The surface that the binder covered was a mostly helical face of a histidine kinase from Cellvibrionaceae, or possibly of one domain of that protein. It combined a patch of methionine, leucine and valine side chains with several acidic residues and a stretch of small polar ones. The binder was a nanobody, numbered here sequentially along its chain and not by an antibody scheme.

Target sequence: MTSSVDAETLTMLKDVMEDDFDTLITTYVDDVVARIPRLKAALGSQNFEDLRHCAHSLKGSSSNLGALPLADLCMQVETLAKEMCVEGVEPLLTQIETEFHQVKAQLEAF

Starting nanobody: DVQLQASGGGSVQAGGSLRLSCVASQNIYPAIVSGWYRQVPGSQRERVALIFSRLAFYAGSVEGRFTISRDNAKNSIYLQMNNLKPEDSAVYYCRAIWSRDYWGQGTQVTVSS

Backbone model:
């Protein structure tokens, strides 16, 4: 089973961030919690610019944290949003929620 | 190879302001972490301000006085330093972590009483 978060990246971030590491993790988790409903709302209103922007931002922060499976799902949403394509987005948002729960669990156990 | 060029240092009286710039030779946007450190001769380099994605983090001694920012179109990060104190005098270094750890050459900040 592939890890949801790269431990080597987390170790480097903990070293670099020092006292701010826990705040970084908490802030990232809170940001994802806030963005998932925004992705759903953007899909529901077919606001492809907002869908693309939100997915792009989540992709970037997830990739930098080492949450590469989550970042890949966000990239797929971003690609569909650029194409103004609704089909396939809802299943991806469900997968994003599922993957995020795994990411959150691994961050908490770190 | 990435090169970071720090600038904007100088001499200023206490209470004054300076704005540091760090221009990267390549798109700094992919950097995992970027920011500013400072060092007084004989001391360890200390963290001042960092950006991770869109989040900014500050050392307690500068919070509320310094603001870090990023301009991806200019491949640059900045440090706005307000209400400067003599203890802020140091060489300021920018740092970016990509696949490797990159440092700028530094820019001197001198704050006089």

All structures here were computed, and every gain or loss in binding came from a model's assessment of the predicted interface, with nothing measured.

At the start, the binder's CDR2 loop made most of the contacts, through Leu50, Phe52, Ser53, Arg54, Leu55 and Phe57. Ile32 of CDR1 and Ile97 of CDR3 lay against the target's Met12 and its neighbours. The binder's framework residue Arg47 formed salt bridges with the target's Glu18 and Asp20 and a hydrogen bond to the backbone of Met17. Each trial modified the best design so far, called the reference, and was compared with it.

Trial 1 made the change R54K in CDR2. The binder's Arg54 had hydrogen-bonded to the target's Ser57 while sitting near another positive residue, the target's Arg35. Predicted binding to the target under R54K was preserved, and the reference stayed as it was. The lysine rested against Ser57 without the hydrogen bond, and the close approach to Arg35 was gone. Either the two effects offset each other or neither mattered much.

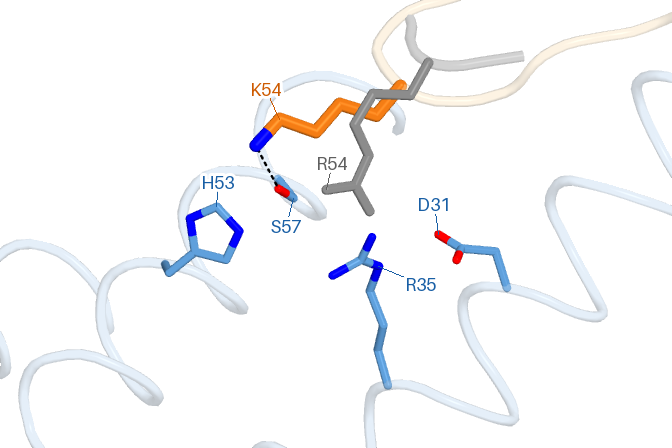
R54K beside the target's Asp31, Arg35, His53 and Ser57, with the old side chain in gray, the new one in orange and target residues in blue. Here and below, any dashes link polar atoms that lie close in one sampled model; the text goes by what most predictions agree on, which may be fewer bonds.

Trial 2 combined A31R in CDR1 with L55H in CDR2. The binder's Ala31 had only grazed the target's Asn64, whereas Leu55 had rested on the target's Thr27. It seemed from the prediction that this variant bound less strongly than the reference. The model could not place it reliably, so its contacts were unknown. A long charged side chain might have fitted poorly at 31, or a more polar one at 55, but the two could not be separated.

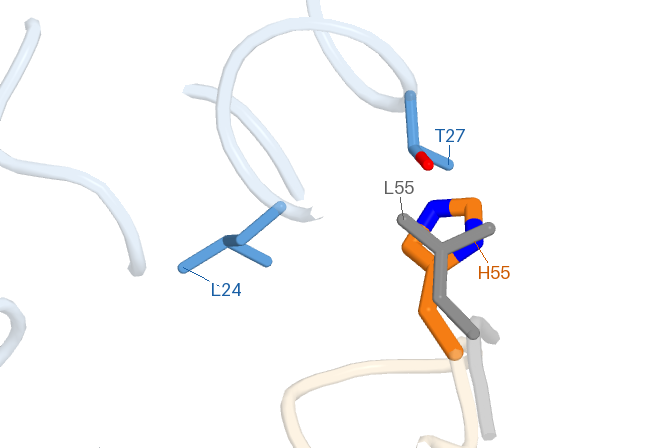
L55H with the target's Leu24 and Thr27.

Trial 3 tested F52P in CDR2, where the binder's Phe52 had nestled among the target's Leu13, Leu24, Asn64 and Leu65. After F52P, the predicted affinity was lower, and no dependable binding orientation emerged. Proline lacks the reach of a phenyl ring and restricts the backbone, so it probably left this largely nonpolar site underfilled and may have distorted the loop.

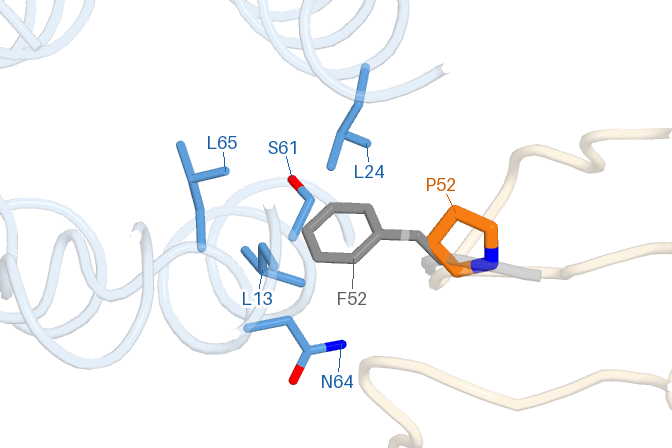
F52P, overlaid on the reference pose, with the target's Leu13, Leu24, Ser61, Asn64 and Leu65.

Trial 4 introduced I32S in CDR1. The binder's Ile32 had lain against the target's Met12 and Leu13. On the model's evidence, the I32S variant was thought to leave the binder less able to bind. Its position on the target was uncertain. A small hydroxyl-bearing side chain would be a poor substitute for isoleucine in covering two oily residues, which was the likely cost.

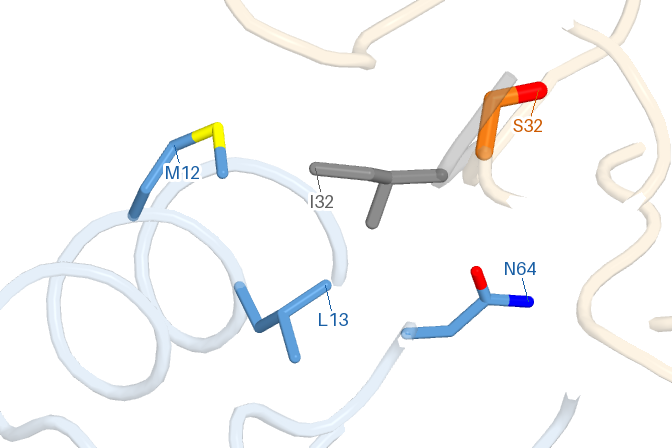
I32S with the target's Met12, Leu13 and Asn64.

Trial 5 made R95S at the base of CDR3, where the binder's Arg95 had just brushed the target's Val16. Computed binding under R95S was impaired, and the model settled on no trustworthy complex. So slight a contact did not explain the result, although the arginine may have supported nearby parts of the nanobody itself.

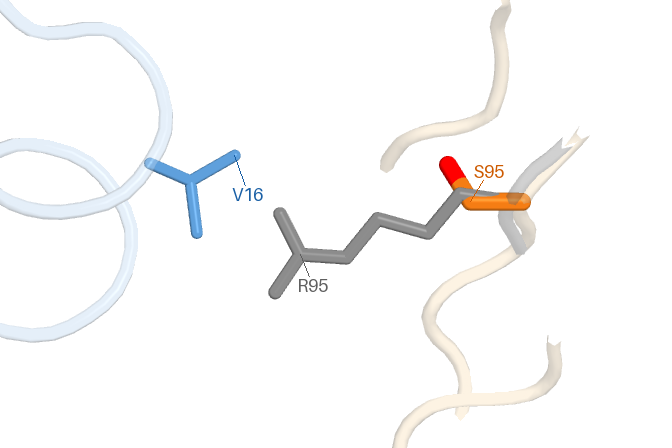
R95S, overlaid on the reference pose, with the target's Val16.

Trial 6 paired A31P with V33I, both in CDR1. The binder's Ala31 had been at the fringe of the target's Asn64, and Val33 had hardly reached the target's Leu13 and Val16. This variant seemed, in the model, to bind far more strongly, and it became the reference, carrying both changes forward. Pro31 still only grazed Asn64, but Ile33 packed against Leu13, Val16 and Met17. One extra carbon plausibly closed a gap over the hydrophobic patch, while proline may have stiffened the loop. Neither change was tested alone, so the credit belonged to the pair.

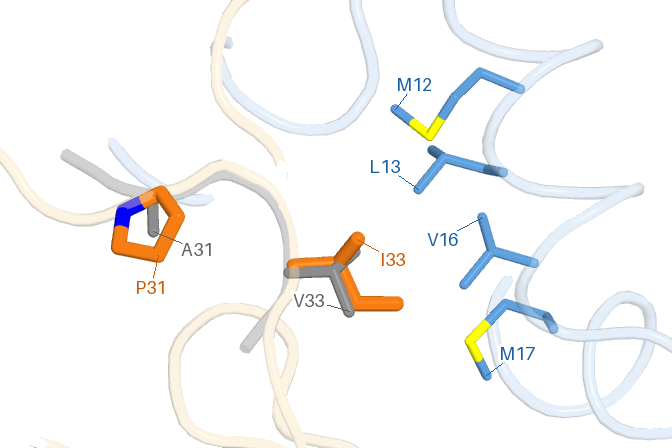
V33I and A31P with the target's Met12, Leu13, Val16 and Met17.

Trial 7 combined I33V with L55E. The binder's Ile33 had covered the target's Leu13, Val16 and Met17, and Leu55 had touched the target's Thr27. After these changes, the predicted affinity was far lower. Val33 held only Val16, Glu55 found no stable partner, and the binder's Arg47 lost its hydrogen bond to the backbone of Met17. Reduced nonpolar packing and a negative charge brought toward an acidic surface could each have contributed.

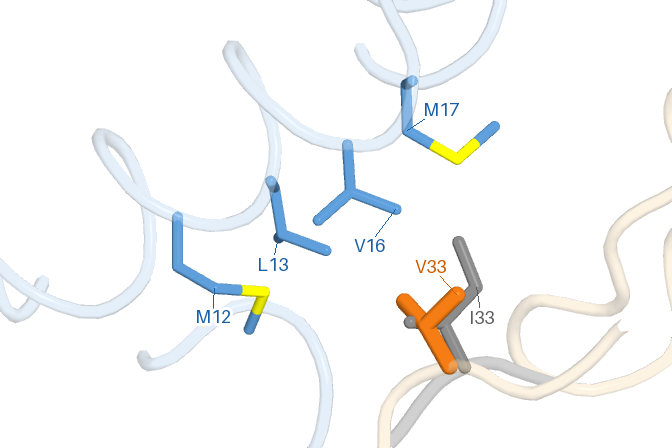
I33V with the target's Met12, Leu13, Val16 and Met17.

Trial 8 tested S53H in CDR2. The binder's Ser53 had touched the target's Ser61 and hydrogen-bonded to its Asn64. The S53H variant was expected to leave the binder better able to bind, and it became the reference. The histidine lay against the target's Gly60 and Ser61 and hydrogen-bonded to the backbone of Ser57. Elsewhere, the binder's Ile32 gained a backbone hydrogen bond to Asn64, Ile33 reached Met12, and Arg47 bonded to the backbone of Val16. Glycine and serine leave a helix surface open, which probably suited a flat ring that could also form a polar bond.

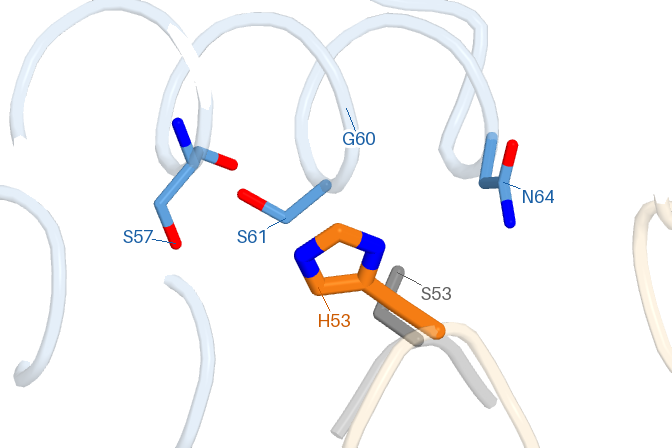
S53H with the target's Ser57, Gly60, Ser61 and Asn64.

Trial 9 introduced I97Y in CDR3, where the binder's Ile97 had leaned on the target's Met12. Modelled binding under I97Y was severely impaired. The tyrosine still touched Met12, while the binder's Arg47 exchanged its hydrogen bond to the target's Val16 backbone for a salt bridge with Glu18. These contacts did not account for so large a drop, though the bulkier ring may have shifted how the binder sat.

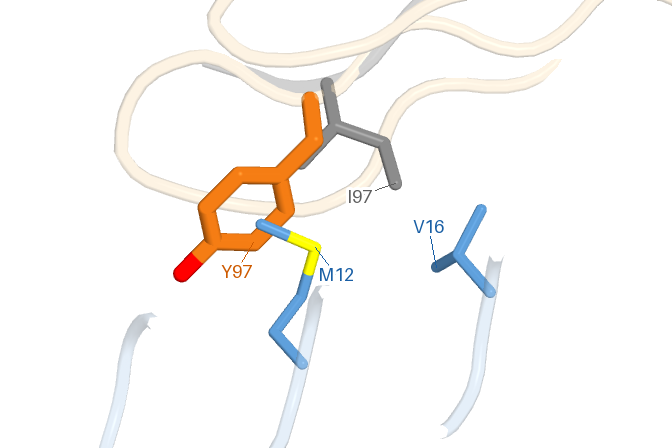
I97Y with the target's Met12 and Val16.

Trial 10 made F57L in CDR2. The binder's Phe57 had stretched across the target's Met17, Asp20 and Leu24. The F57L variant seemed, by computation, to bind far less strongly than the reference, and it could not be docked with confidence. Leucine is also hydrophobic, so the likely deficit was the breadth and flat shape of the ring.

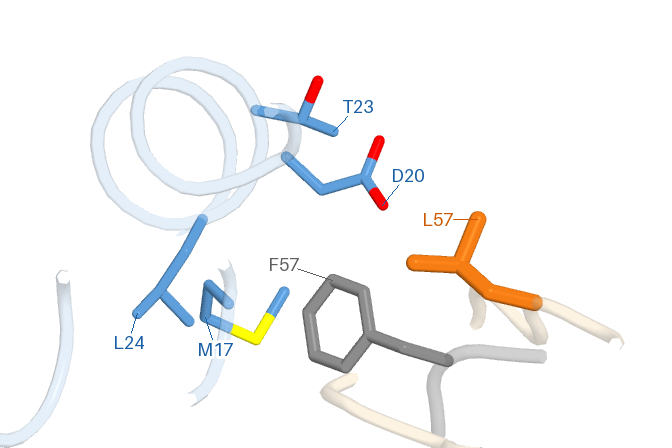
F57L with the target's Met17, Asp20, Thr23 and Leu24.

Trial 11 tested F52L, replacing the binder's ring that sat among the target's Leu13, Leu24, Asn64 and Leu65. After F52L, the expected affinity was much lower. The leucine kept the last three contacts and added Ser61, but missed Leu13. The binder's Ile33 left Met12 and Val16 and met Leu24, Ile32 also left Met12, and the binder's Tyr37 and Arg47 made new contacts with the target's Asp20. The smaller side chain apparently let the interface slip, pulling CDR1 off part of the hydrophobic patch.

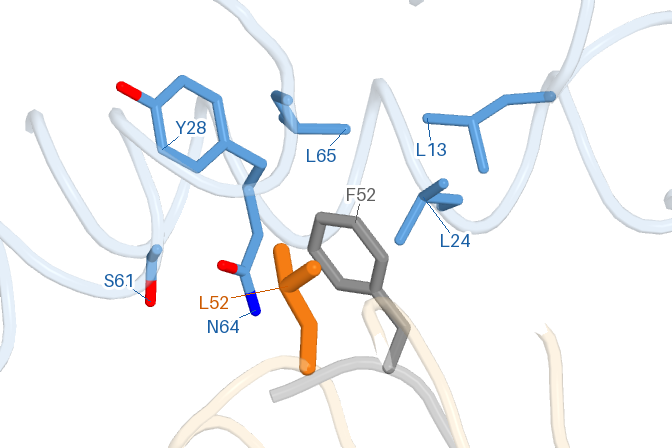
F52L with the target's Leu13, Leu24, Tyr28, Ser61, Asn64 and Leu65.

Trial 12 joined L55V and F57Y in CDR2. The binder's Leu55 had rested on the target's Thr27, and Phe57 on its Met17, Asp20 and Leu24. This variant was predicted to leave the binder less able to bind. Tyr57 kept all three contacts, but Val55 made no lasting one. The binder's Ile32 lost its backbone bond to Asn64, and Ile33 lost Met12 and Met17. Valine may have been too short, although the added hydroxyl at 57 could equally have nudged the binder.

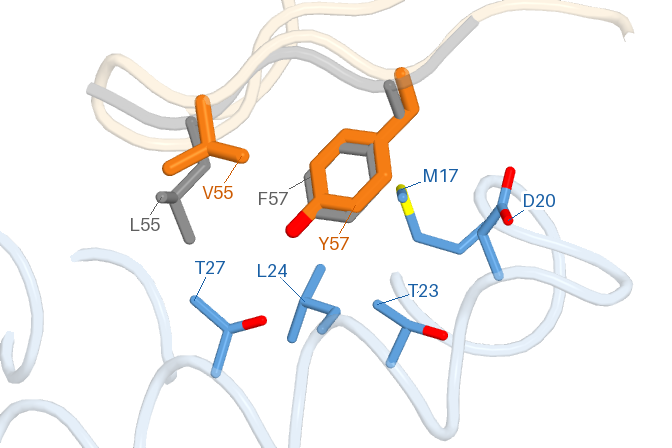
F57Y and L55V with the target's Met17, Asp20, Thr23, Leu24 and Thr27.

Trial 13 made F52V, again at the binder's contact with the target's Leu13, Leu24, Asn64 and Leu65. Predicted binding under F52V was greatly impaired. Valine touched only Met17 and Leu24. The binder's Ile33 and Leu50 both came away from Met17, and the backbone bond from Ile32 to Asn64 disappeared. As with leucine, nonpolar character seemed insufficient without the length to span the site.

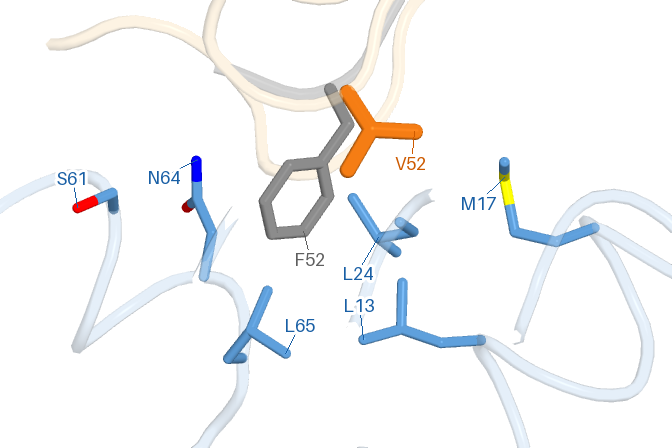
F52V with the target's Leu13, Met17, Leu24, Ser61, Asn64 and Leu65.

Trial 14 combined L50F in CDR2 with I97G in CDR3. The binder's Leu50 had lain on the target's Val16 and Met17, and Ile97 on its Met12. It seemed from the modelling that this variant bound much less strongly than the reference. No reliable arrangement of the two proteins was found. Crowding at 50, loss of the side chain at 97, or both could have been responsible.

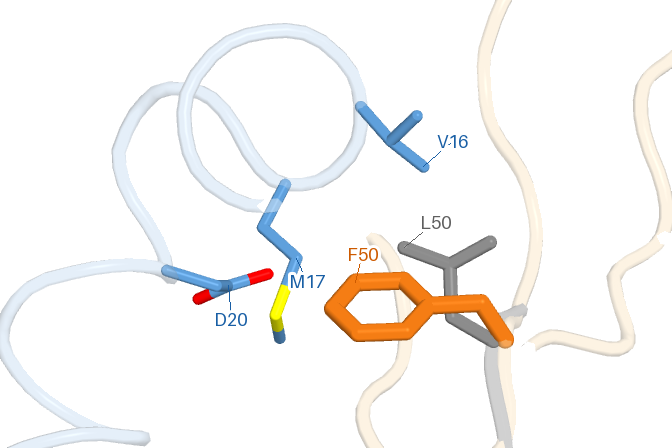
L50F, overlaid on the reference pose, with the target's Val16, Met17 and Asp20.

Trial 15 tested L55F, where the binder's Leu55 had contacted only the target's Thr27. After L55F, the computed affinity was higher, and this variant became the reference. The phenylalanine kept Thr27 and extended to the target's Asp31, one helical turn along. The binder's His53 now packed against the target's Ser57, Arg47 swapped its bond to the Val16 backbone for a salt bridge with Glu18, and Phe57 drew away from Asp20. The larger ring probably helped by covering more of the helix.

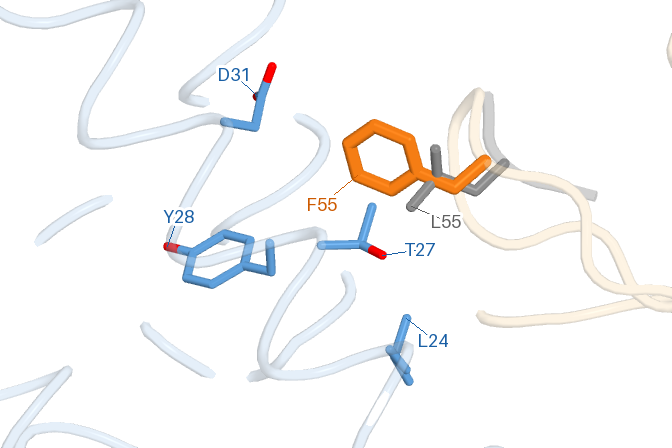
L55F with the target's Leu24, Thr27, Tyr28 and Asp31.

Trial 16 paired I32G with F55S. The binder's Ile32 had packed against the target's Met12 and Asn64, with a backbone hydrogen bond to the latter, and Phe55 had covered the target's Thr27 and Asp31. This variant was expected to leave the binder far less able to bind. Gly32 scarcely met Asn64, and Ser55 scarcely met Thr27. The binder's Phe52 lost Leu13 and Arg47 lost its bridge to Glu18, although His53 gained a hydrogen bond to the target's Ser57 and Ile97 reached Val16. Removing two sizeable nonpolar side chains likely outweighed those additions, in unknown shares.

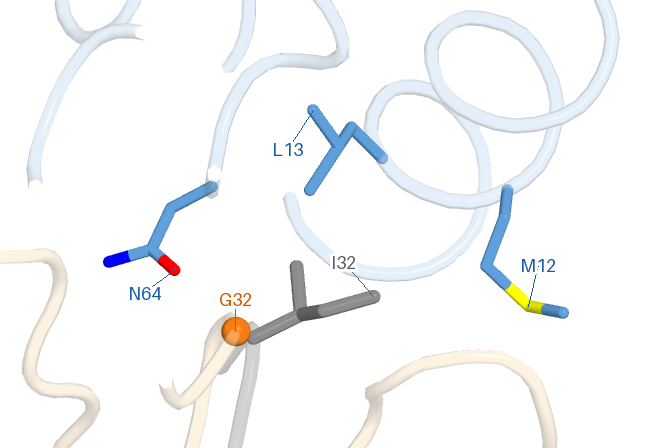
I32G with the target's Met12, Leu13 and Asn64.

Trial 17 introduced Y58E in CDR2, where the binder's Tyr58 had made only glancing contact with the target's Asp20. Modelled binding under Y58E was essentially preserved, and the change was not carried forward. The glutamate had no persistent contact with the target. This position presumably lay far enough outside the interface to accept even a negative charge.

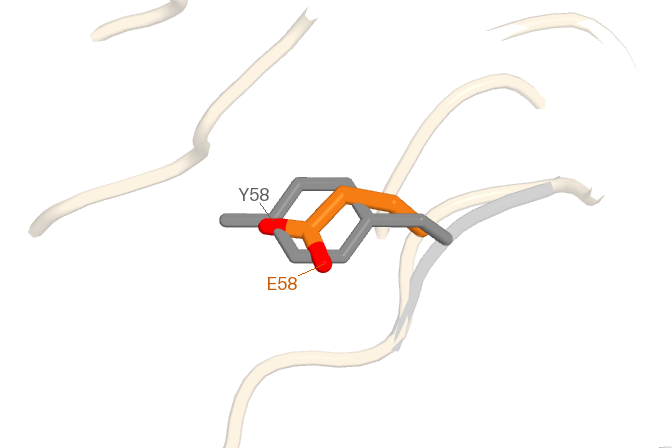
Y58E, with no target residue near enough to be drawn.

Trial 18 made F52T, replacing the binder's phenylalanine amid the target's Leu13, Leu24, Asn64 and Leu65. The F52T variant seemed, in the prediction, to bind far less strongly than the reference, and its placement remained unresolved. Threonine is about as short as valine and more polar, so it probably could not fill the site, in keeping with every other replacement tried there.

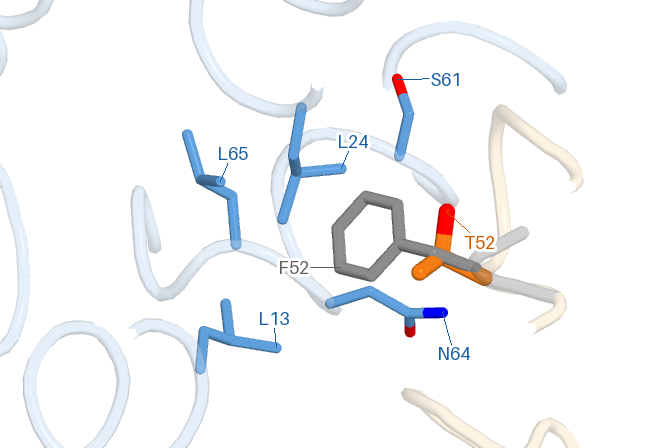
F52T, overlaid on the reference pose, with the target's Leu13, Leu24, Ser61, Asn64 and Leu65.

The best design overall was the reference from trial 15, carrying A31P, V33I, S53H and L55F. It was predicted to bind far better than the starting nanobody, and its interface was modelled with confidence.

Final nanobody: DVQLQASGGGSVQAGGSLRLSCVASQNIYPPIISGWYRQVPGSQRERVALIFHRFAFYAGSVEGRFTISRDNAKNSIYLQMNNLKPEDSAVYYCRAIWSRDYWGQGTQVTVSS

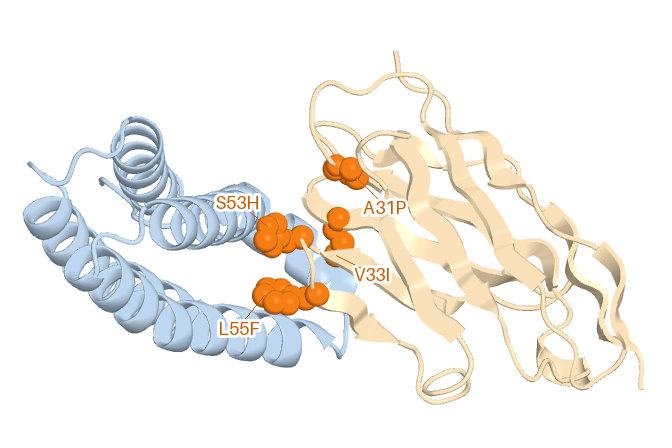
The whole final complex, with the target in pale blue, the binder in pale orange and the side chains that differ from the start as orange spheres.

The predictions favored a binder that closely covered the target's hydrophobic patch of Met12, Leu13, Val16, Met17, Leu24 and Leu65. Phenylalanine at the binder's position 52 had the strongest support, and phenylalanine at 57 was clearly preferred to leucine. Around these rings, the favored design placed aliphatic side chains: isoleucine at 32 and 97, leucine at 50, and isoleucine at 33, which arrived together with Pro31. At the edges, the predictions favored histidine at 53 against the target's Ser57, Gly60 and Ser61, and phenylalanine at 55 along its Thr27 and Asp31.

Charged contacts bordered this core. The binder's Arg47, never varied, paired with the target's Glu18 and Asp20, and its Arg54 paired with Asp31 in the final model. Lysine at 54 and glutamate at 58 were tolerated where tried, whereas Arg95 appeared worth keeping despite its slight contact. The predictions argued against smaller side chains at 32, 52 and 57, against tyrosine at 97 and, less certainly because those changes came in pairs, against short or polar residues at 55.